A tryptophan, with its broad double ring, is the landmark of the site examined here, a mostly helical surface on a DUF4393 domain-containing protein from the Terrabacteria group. Facing this target is a minibinder of 64 residues. Every structure and binding effect described is computed, not measured in a laboratory.

Target sequence: MENKDKIYEMEINSGGIGGKLRIQNSNNRVLAKIGDVLLDKLNYYRWNNAVNFFDKYEQKKAKRSLIGKETPLPPKFLFEILGNAFMEEEDDVQDLWANLLSNWQFAENRTDIAMVFIEILKNLSKNEIRILSAIHRSSDGNQIRNDKNSYVDGNVVREYLSLSKEEYELAMLNLFRLYCCEGFHQETSAMYFGDIPIQANGGIEKFRITALGYKLLDMIFEKD

Starting binder sequence: MYEEEIQELIEEVPPDDVIIVVIGAAKFFDWTSSEAISFLEKNKHRMSEETVEELREVFKELPQ

Backbone model:
Amino acid sequence: MENKDKIYEMEINSGGIGGKLRIQNSNNRVLAKIGDVLLDKLNYYRWNNAVNFFDKYEQKKAKRSLIGKETPLPPKFLFEILGNAFMEEEDDVQDLWANLLSNWQFAENRTDIAMVFIEILKNLSKNEIRILSAIHRSSDGNQIRNDKNSYVDGNVVREYLSLSKEEYELAMLNLFRLYCCEGFHQETSAMYFGDIPIQANGGIEKFRITALGYKLLDMIFEKD
Amino acid sequence: MYEEEIQELIEEVPPDDVIIVVIGAAKFFDWTSSEAISFLEKNKHRMSEETVEELREVFKELPQ
């Protein structure tokens, strides 16, 4: 009885586990058996995270028709991702780790570059992730990448995400510290309102995504 | 492939992470049943006897 309930909670449609998914094919029997072992341990919270992570990872490969096309990963990089992903309890953050693994595994990757993204991802809180996700999903994000005179309006982002000024400020300062974003500085011609020059510069209220930030977005979010 | 590198890594991980390395290695490096069980046996002293036996049964189901 109890084991059947645990198995149902770990079934997935693409053959992994996580929530109420079911086993789809025979190549996932090992994952189901591993799930049974993980559920029997006294420290289940970490192993439940691992089950959910593998489910997300397998689903992302299936969605992109990449099952069976995996390239070998350097063990150090792989186990760094697994160690962090297994410790992660937040579903949205688990998803980013699964994206990182799946995106990295199918591109020609440099190990040193991968470690940079691991370190950045370890240091993101929920609000930074919400900000980055909003930028990634926005058509303006593509425009900012291609136009050095474009910026993100921080008040629009803050209001869209319903963040307080303090929450927004702390999140953006951390994104600046990690160099995912920087204050937008267009080369100034003086702008005039009547005879009064006005200069359009900003920090967290007017910012752009750095080249590092754009590469991070490509690695931690789903590809279409 | 990579077995020596993975053995070096597993020796440096905390006890709670040992099972992650054993499972991750078997899943991601296309190890056969024999290879996964061999690696498990090399590291069985770092896990409970119950866990080792359960993993052994799981790894027997891997392709040969």
């Amino acid at each position: 009885m109890e084991n059947k309930d645990k198995i149902y909670e770990m079934e997935i449609n693409s053959g992994g586990i996580g929530g109420k998914l079911r086993i789809q094919n025979s190549n996932n029997r090992v994952l189901a058996k591993i799930g049974d072992v993980l559920l029997d341990k006294l420290n289940y919270y970490r192993w439940n995270n691992a089950v959910n992570f593998f489910d997300k990872y397998e689903q992302k490969k299936a969605k992109r028709s990449l099952i069976g096309k995996e390239t070998p990963l350097p063990p150090k990089f792989l186990f760094e991702i697994l160690g962090n992903a297994f410790m992660e309890e937040e579903d949205d953050v688990q998803d980013l780790w699964a994206n990182l693994l799946s995106n990295w595994q199918f591109a020609e990757n440099r190990t040193d570059i991968a470690m940079v993204f691991i370190e950045i991802l370890k240091n993101l809180s929920k609000n930074e992730i919400r900000i980055l996700s909003a930028i990634h999903r926005s058509s303006d994000g593509n425009q900012i990448r291609n136009d050095k005179n474009s910026y993100v309006d921080g008040n629009v982002v803050r209001e869209y995400l319903s963040l307080s000024k303090e929450e927004y400020e702390l999140a953006m300062l951390n994104l600046f510290r990690l160099y995912c974003c920087e204050g937008f500085h267009q080369e100034t011609s003086a702008m005039y309102f009547g005879d009064i020059p006005i200069q359009a510069n900003g920090g967290i209220e007017k910012f752009r995504i750095t080249a590092l930030g754009y590469k991070l977005l490509d690695m931690i979010f789903e590809k279409d | 492939m990579y077995e020596e590198e993975i053995q070096e890594l597993i020796e440096e991980v905390p006890p709670d992470d040992v099972i992650i390395v054993v499972i991750g290695a078997a899943k991601f490096f296309d190890w056969t049943s024999s290879e996964a069980i061999s690696f498990l046996e090399k590291n069985k002293h770092r896990m409970s006897e119950e866990t080792v036996e359960e993993l052994r049964e799981v790894f027997k189901e891997l392709p040969q």

That tryptophan is the target's Trp47. The site also holds Phe54, Phe79 and Phe86, charged residues such as Arg46 and Glu58, and a proline-rich stretch from Pro72 to Pro75. Each mutant of the binder is made from, and compared with, the best design so far, called the reference. The first reference is the starting binder, which cannot be placed on the target with confidence.

With isoleucine 23 changed to tryptophan, predicted recognition of the target is about the same. The position lies in the binder's second helix. Neither version has a reliable placement, so we cannot say what the larger ring touches, and the reference keeps Ile23.

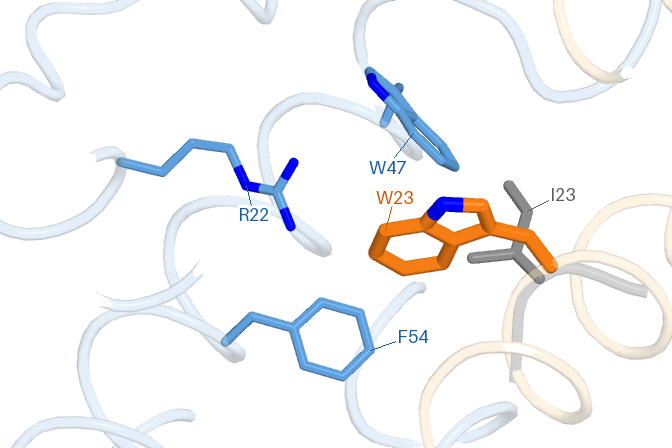
Isoleucine 23 to tryptophan, with the old binder overlaid on the new pose, the old side chain gray, the new one orange, and target Arg22, Trp47 and Phe54 blue. These views use one predicted model apiece and draw its polar contacts as dashes; the text follows the consensus of the predictions, so the two can differ.

The predicted effect on affinity of tyrosine 2 to methionine is detrimental. A flexible chain replaces an aromatic ring in the first helix, but with both poses uncertain, no contact explains the loss. Tyr2 stays.

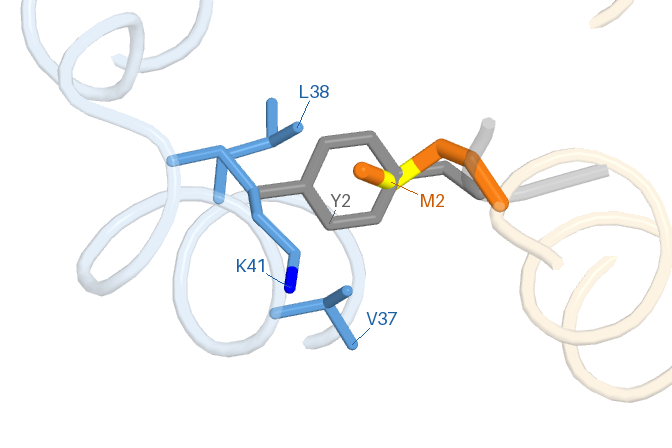
Tyrosine 2 to methionine, overlaid in the mutant's pose, with target Val37, Leu38 and Lys41.

In the calculations, isoleucine 20 to alanine with phenylalanine 29 to leucine appears to compromise binding. Both remove hydrophobic bulk from the second helix. There is still no trustworthy pose, and neither mutation can be blamed separately. Both are dropped.

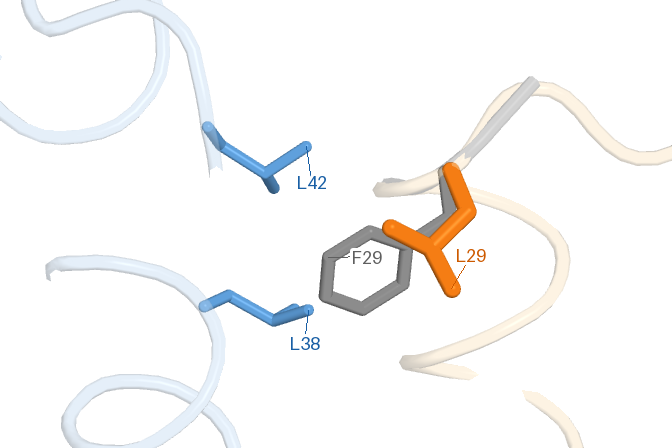
Phenylalanine 29 to leucine, overlaid in the mutant's pose, with target Leu38 and Leu42.

For predicted binding, valine 21 to leucine with valine 58 to serine is harmful. One lengthens a side chain in the second helix, and the other puts a small polar group in the fourth. The placement remains too uncertain to supply a reason, and the reference stands.

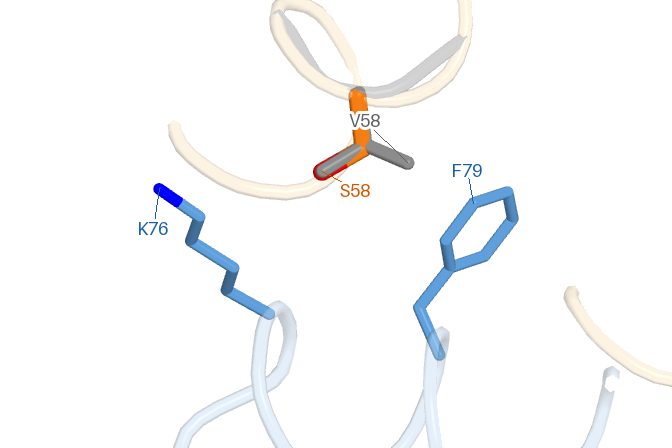
Valine 58 to serine, overlaid in the mutant's pose, with target Lys76 and Phe79.

Introducing glycine 24 to alanine and phenylalanine 29 to tyrosine is expected to raise binding. The binder now takes a credible pose. Its Ala24 rests against target Phe54, while its Tyr29 hydrogen-bonds to the backbone of target Leu73 and touches Leu73, Pro75 and Leu78. Alanine favors a helix more than glycine does, and tyrosine offers a hydroxyl that phenylalanine lacks, so either may help seat the second helix. This mutant becomes the reference.

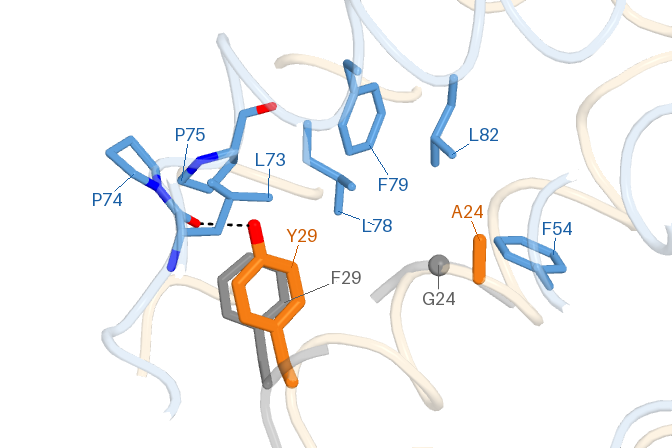
Glycine 24 to alanine and phenylalanine 29 to tyrosine, with target Phe54, Leu73, Pro75 and Leu78.

When isoleucine 23 to tryptophan is made in this new reference, modelled recognition is essentially unchanged. Binder Ile23 touches target Ile34, whereas the tryptophan spreads across Leu31, Trp47, Ala50, Val51 and Phe54. Elsewhere, binder Tyr29 trades target Pro75 for Pro72. The contacts do not explain why the wider footprint earns nothing, a reminder that touching more need not mean binding better. Ile23 is retained.

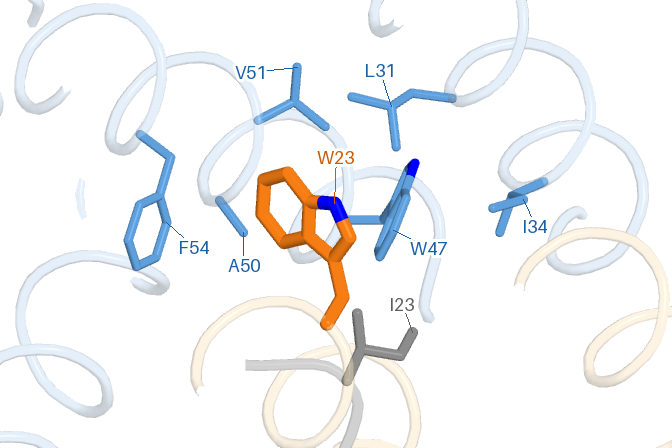
Isoleucine 23 to tryptophan, with target Leu31, Ile34, Trp47, Ala50, Val51 and Phe54.

The computed effect on affinity of isoleucine 20 to valine with phenylalanine 28 to alanine is severely detrimental. In the reference, binder Ile20 lies against target Arg46, Trp47 and Phe86, and binder Phe28 against Phe54, Tyr57, Leu78 and Leu101. The mutant can no longer be placed reliably. Trimming the second helix at both points may remove too much support at once, and the pair is discarded.

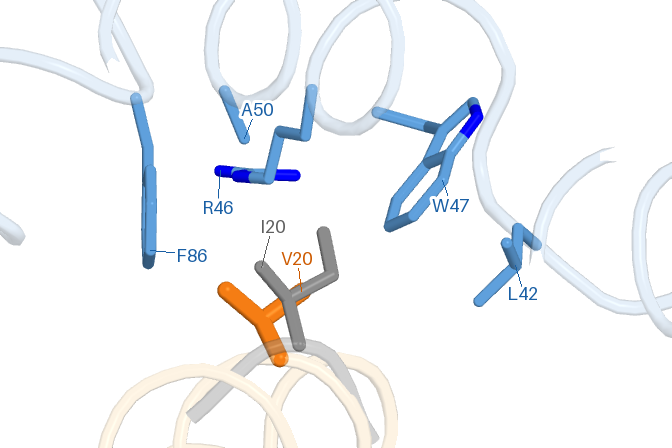
Isoleucine 20 to valine, laid onto the reference's pose, with target Arg46, Trp47 and Phe86.

By the prediction, alanine 25 to valine appears to boost binding greatly. Binder Ala25, in the second helix, has no lasting contact with the target, but valine reaches Phe79. Binder Ile10 now meets that ring too, while binder Leu9 gains target Lys76 and binder Ala24 gains Leu82. The added methyl groups probably fill a gap beside Phe79, outweighing a lost contact between binder Tyr29 and target Pro75. Val25 joins the reference.

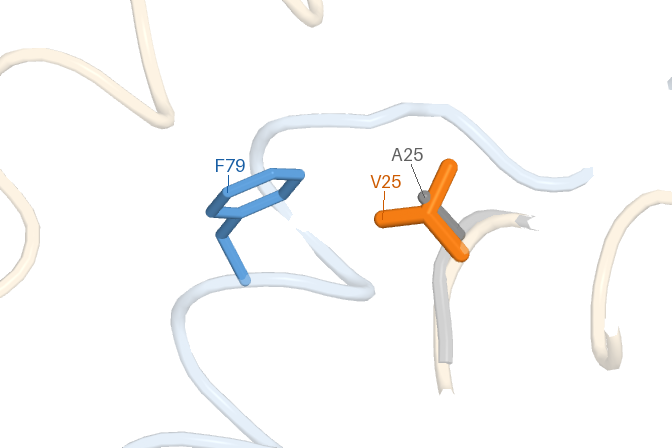
Alanine 25 to valine, with target Phe79.

For modelled binding, leucine 9 to tyrosine with isoleucine 20 to valine is harmful. In the binder's first helix, Tyr9 meets the same target residues as leucine does: Pro75, Lys76 and Phe79. Binder Val20 keeps target Trp47 and Phe86 but falls short of Arg46. That shorter reach is a plausible cause, though the bulkier tyrosine could also contribute. Neither is kept.

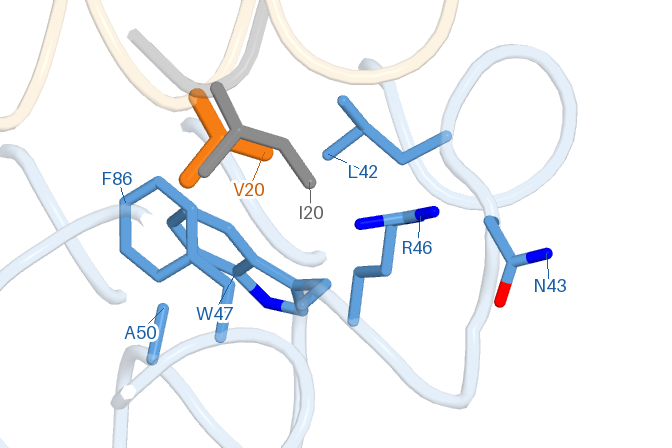
Isoleucine 20 to valine, with target Asn43, Arg46, Trp47 and Phe86.

Changing valine 21 to tyrosine is predicted to raise binding. Binder Val21 already contacts target Phe79 and Phe86. Tyrosine keeps both, adds Leu82 and hydrogen-bonds to the backbone of Gly83. Some contacts lapse elsewhere, including that of binder Ala24 with Leu82, but a ring seems well suited to this aromatic patch. Tyr21 is carried forward.

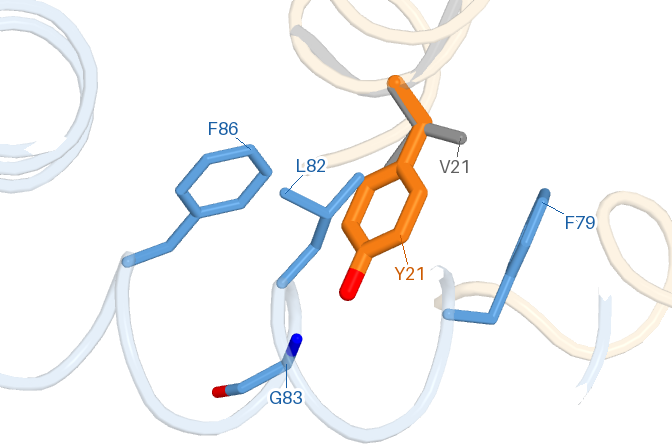
Valine 21 to tyrosine, with target Phe79, Leu82, Gly83 and Phe86.

In the mutant combining isoleucine 23 to tryptophan with phenylalanine 28 to alanine, predicted recognition is better. Where binder Ile23 touches target Ile34 and Trp47, Trp23 covers Trp47, Ala50, Val51 and Phe54. Binder Ala28 gives up target Tyr57, Leu73 and Leu101, keeps Leu78 and picks up Phe54. A salt bridge from binder Glu50 to target Lys41 is lost.

Notice how much context matters. Earlier, Trp23 alone is neutral and Ala28 belongs to a badly losing pair. Perhaps shrinking one side chain lets the larger one settle around target Phe54, or perhaps binder Val25 and Tyr21 now supply the necessary support. Neither mutation is isolated in this background, and both enter the reference.

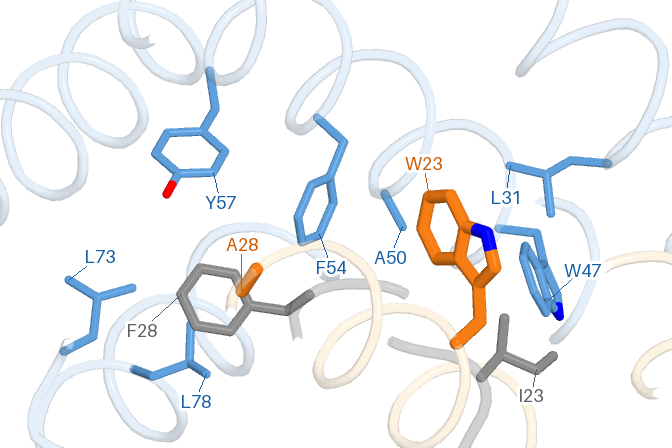
Isoleucine 23 to tryptophan and phenylalanine 28 to alanine, with target Trp47, Ala50, Phe54, Tyr57 and Leu78.

The expected effect on affinity of tryptophan 23 to arginine is strongly detrimental. Of the tryptophan's partners on the target, arginine retains only Phe54. The binder shifts, its Lys27 loses a hydrogen bond to target Asn27, and its Glu50 and Glu54 leave target Val37. Since both isoleucine and tryptophan are tolerated here, the likely trouble is a charge facing a hydrophobic surface. Trp23 stays.

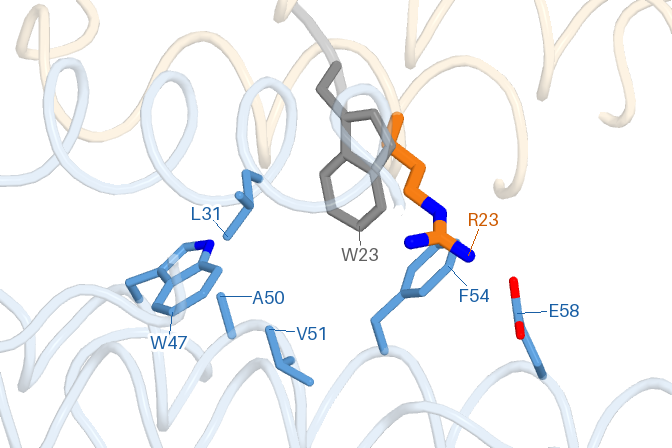
Tryptophan 23 to arginine, with target Trp47, Ala50, Val51, Phe54 and Glu58.

As modelled, alanine 28 to aspartate appears to compromise binding severely. The aspartate remains beside target Leu78 but loses Phe54. The disturbance spreads along the helix, as binder Trp23 parts from target Ala50 and Val51, and binder Ile19 from Trp47. A carboxylate is costly to strip of water, and these nonpolar neighbors presumably offer nothing in return. The reference keeps Ala28.

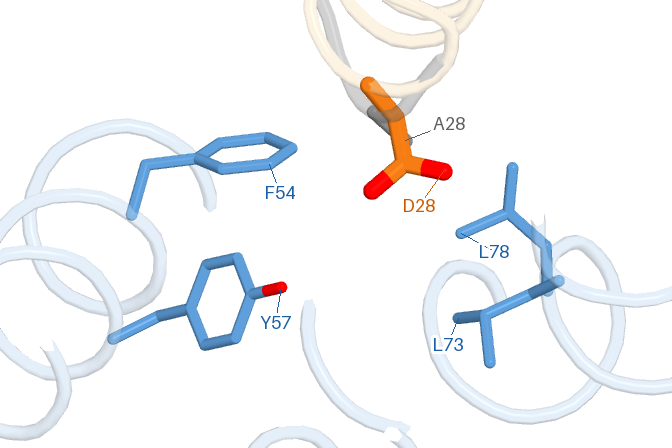
Alanine 28 to aspartate, with target Phe54, Tyr57, Leu73 and Leu78.

For predicted binding, aspartate 17 to asparagine with valine 58 to isoleucine is inconsequential. Early in the second helix, binder Asp17 forms a salt bridge with target Arg46, which asparagine replaces with a hydrogen bond. Binder Ile58 keeps valine's contact with target Val30 and extends to Lys33 and Ile34. Both mutations may be neutral, or their effects may cancel. The reference is unchanged.

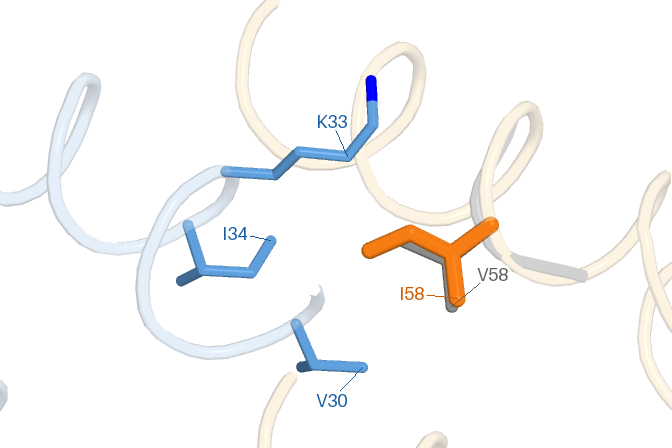
Valine 58 to isoleucine, with target Val30, Lys33 and Ile34.

Introducing tyrosine 2 to valine and lysine 27 to alanine is expected to lower binding. Binder Tyr2 lies along target Pro72, Leu73 and Pro75, whereas valine only grazes Pro75. Binder Lys27 hydrogen-bonds to target Asn27, leans on Phe54 and forms a salt bridge with Glu58, and alanine sustains none of this. Aromatic rings sit well against prolines, and lysine can use both its hydrocarbon stem and its charged tip, so either loss could matter. Both mutations are rejected.

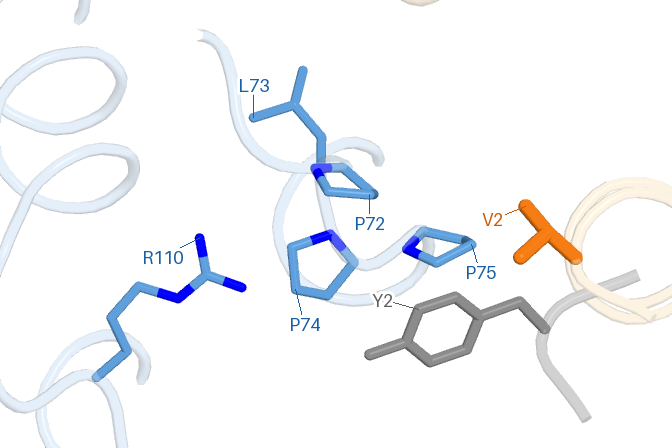
Tyrosine 2 to valine, with target Pro72, Leu73, Pro74 and Pro75.

In the glutamate 50 to aspartate mutant, computed recognition remains about the same. This residue of the binder's fourth helix touches target Val37 at either length and keeps its charge, which probably explains the indifference. Glu50 is retained.

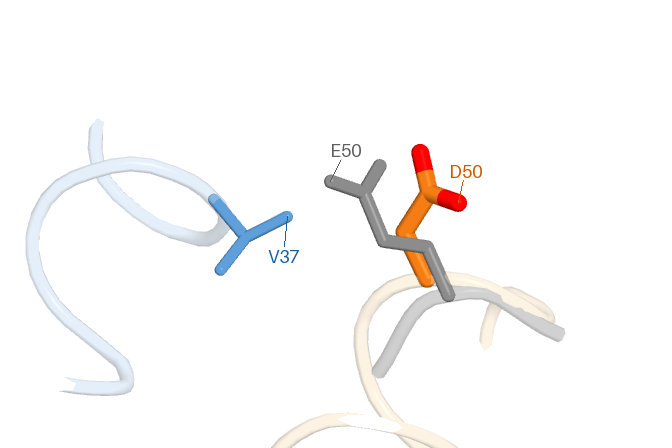
Glutamate 50 to aspartate, with target Val37.

The predicted effect on affinity of isoleucine 20 to arginine with tyrosine 21 to leucine is detrimental. Binder Arg20 still meets target Arg46, Trp47 and Phe86, but it loses Ala50 and brings its positive charge close to that of Arg46. Binder Leu21 holds target Leu82 while losing Phe79 and Phe86. Repulsion and lost aromatic packing are both plausible causes, and neither mutation is adopted.

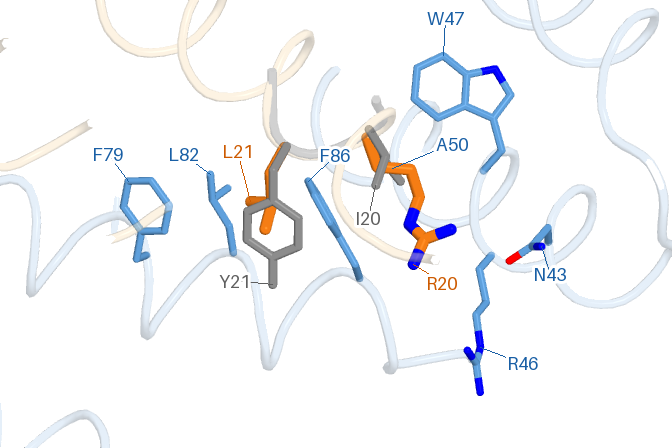
Isoleucine 20 to arginine and tyrosine 21 to leucine, with target Arg46, Trp47, Phe79, Leu82 and Phe86.

The best design of the series therefore carries Tyr21, Trp23, Ala24, Val25, Ala28 and Tyr29. It has a confidently modelled interface and is predicted to bind far better than the start.

Final binder sequence: MYEEEIQELIEEVPPDDVIIYVWAVAKAYDWTSSEAISFLEKNKHRMSEETVEELREVFKELPQ

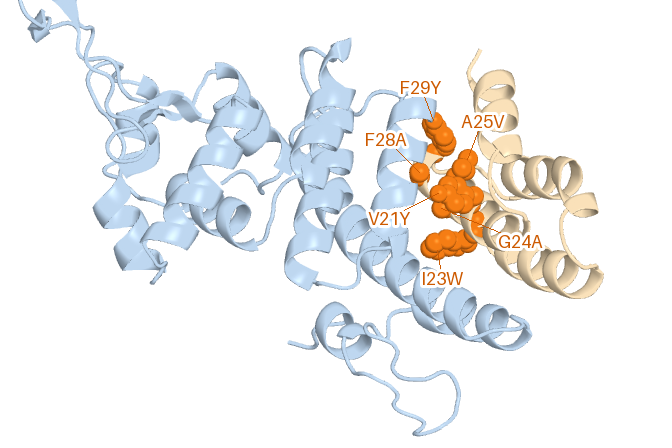
The whole final complex, with the target pale blue, the binder pale orange, and side chains that differ from the start as orange spheres.

The predictions favor a binder whose second helix presents a closely fitted hydrophobic face to the target's aromatic residues. The clearest individual gains come from valine at binder position 25, against target Phe79, and tyrosine at 21, against Phe79, Leu82 and Phe86. Alanine at 24 with tyrosine at 29 is favored as a pair, supplying a small contact with target Phe54 and a hydrogen bond to the Leu73 backbone. So is tryptophan at 23 with alanine at 28, a large and a small side chain flanking Phe54.

The predictions also favor keeping the binder's Ile20 against target Trp47, its Tyr2 along the prolines and its Lys27 near Glu58, although the evidence for Ile20 and Lys27 comes only from double mutants. Binder positions 17, 50 and 58 tolerate the conservative changes tried. What the predictions most clearly disfavor is charge on the hydrophobic face, as with arginine at 23 or aspartate at 28, and trimming positions 20 and 28 together. A positive charge beside target Arg46 is probably best avoided as well.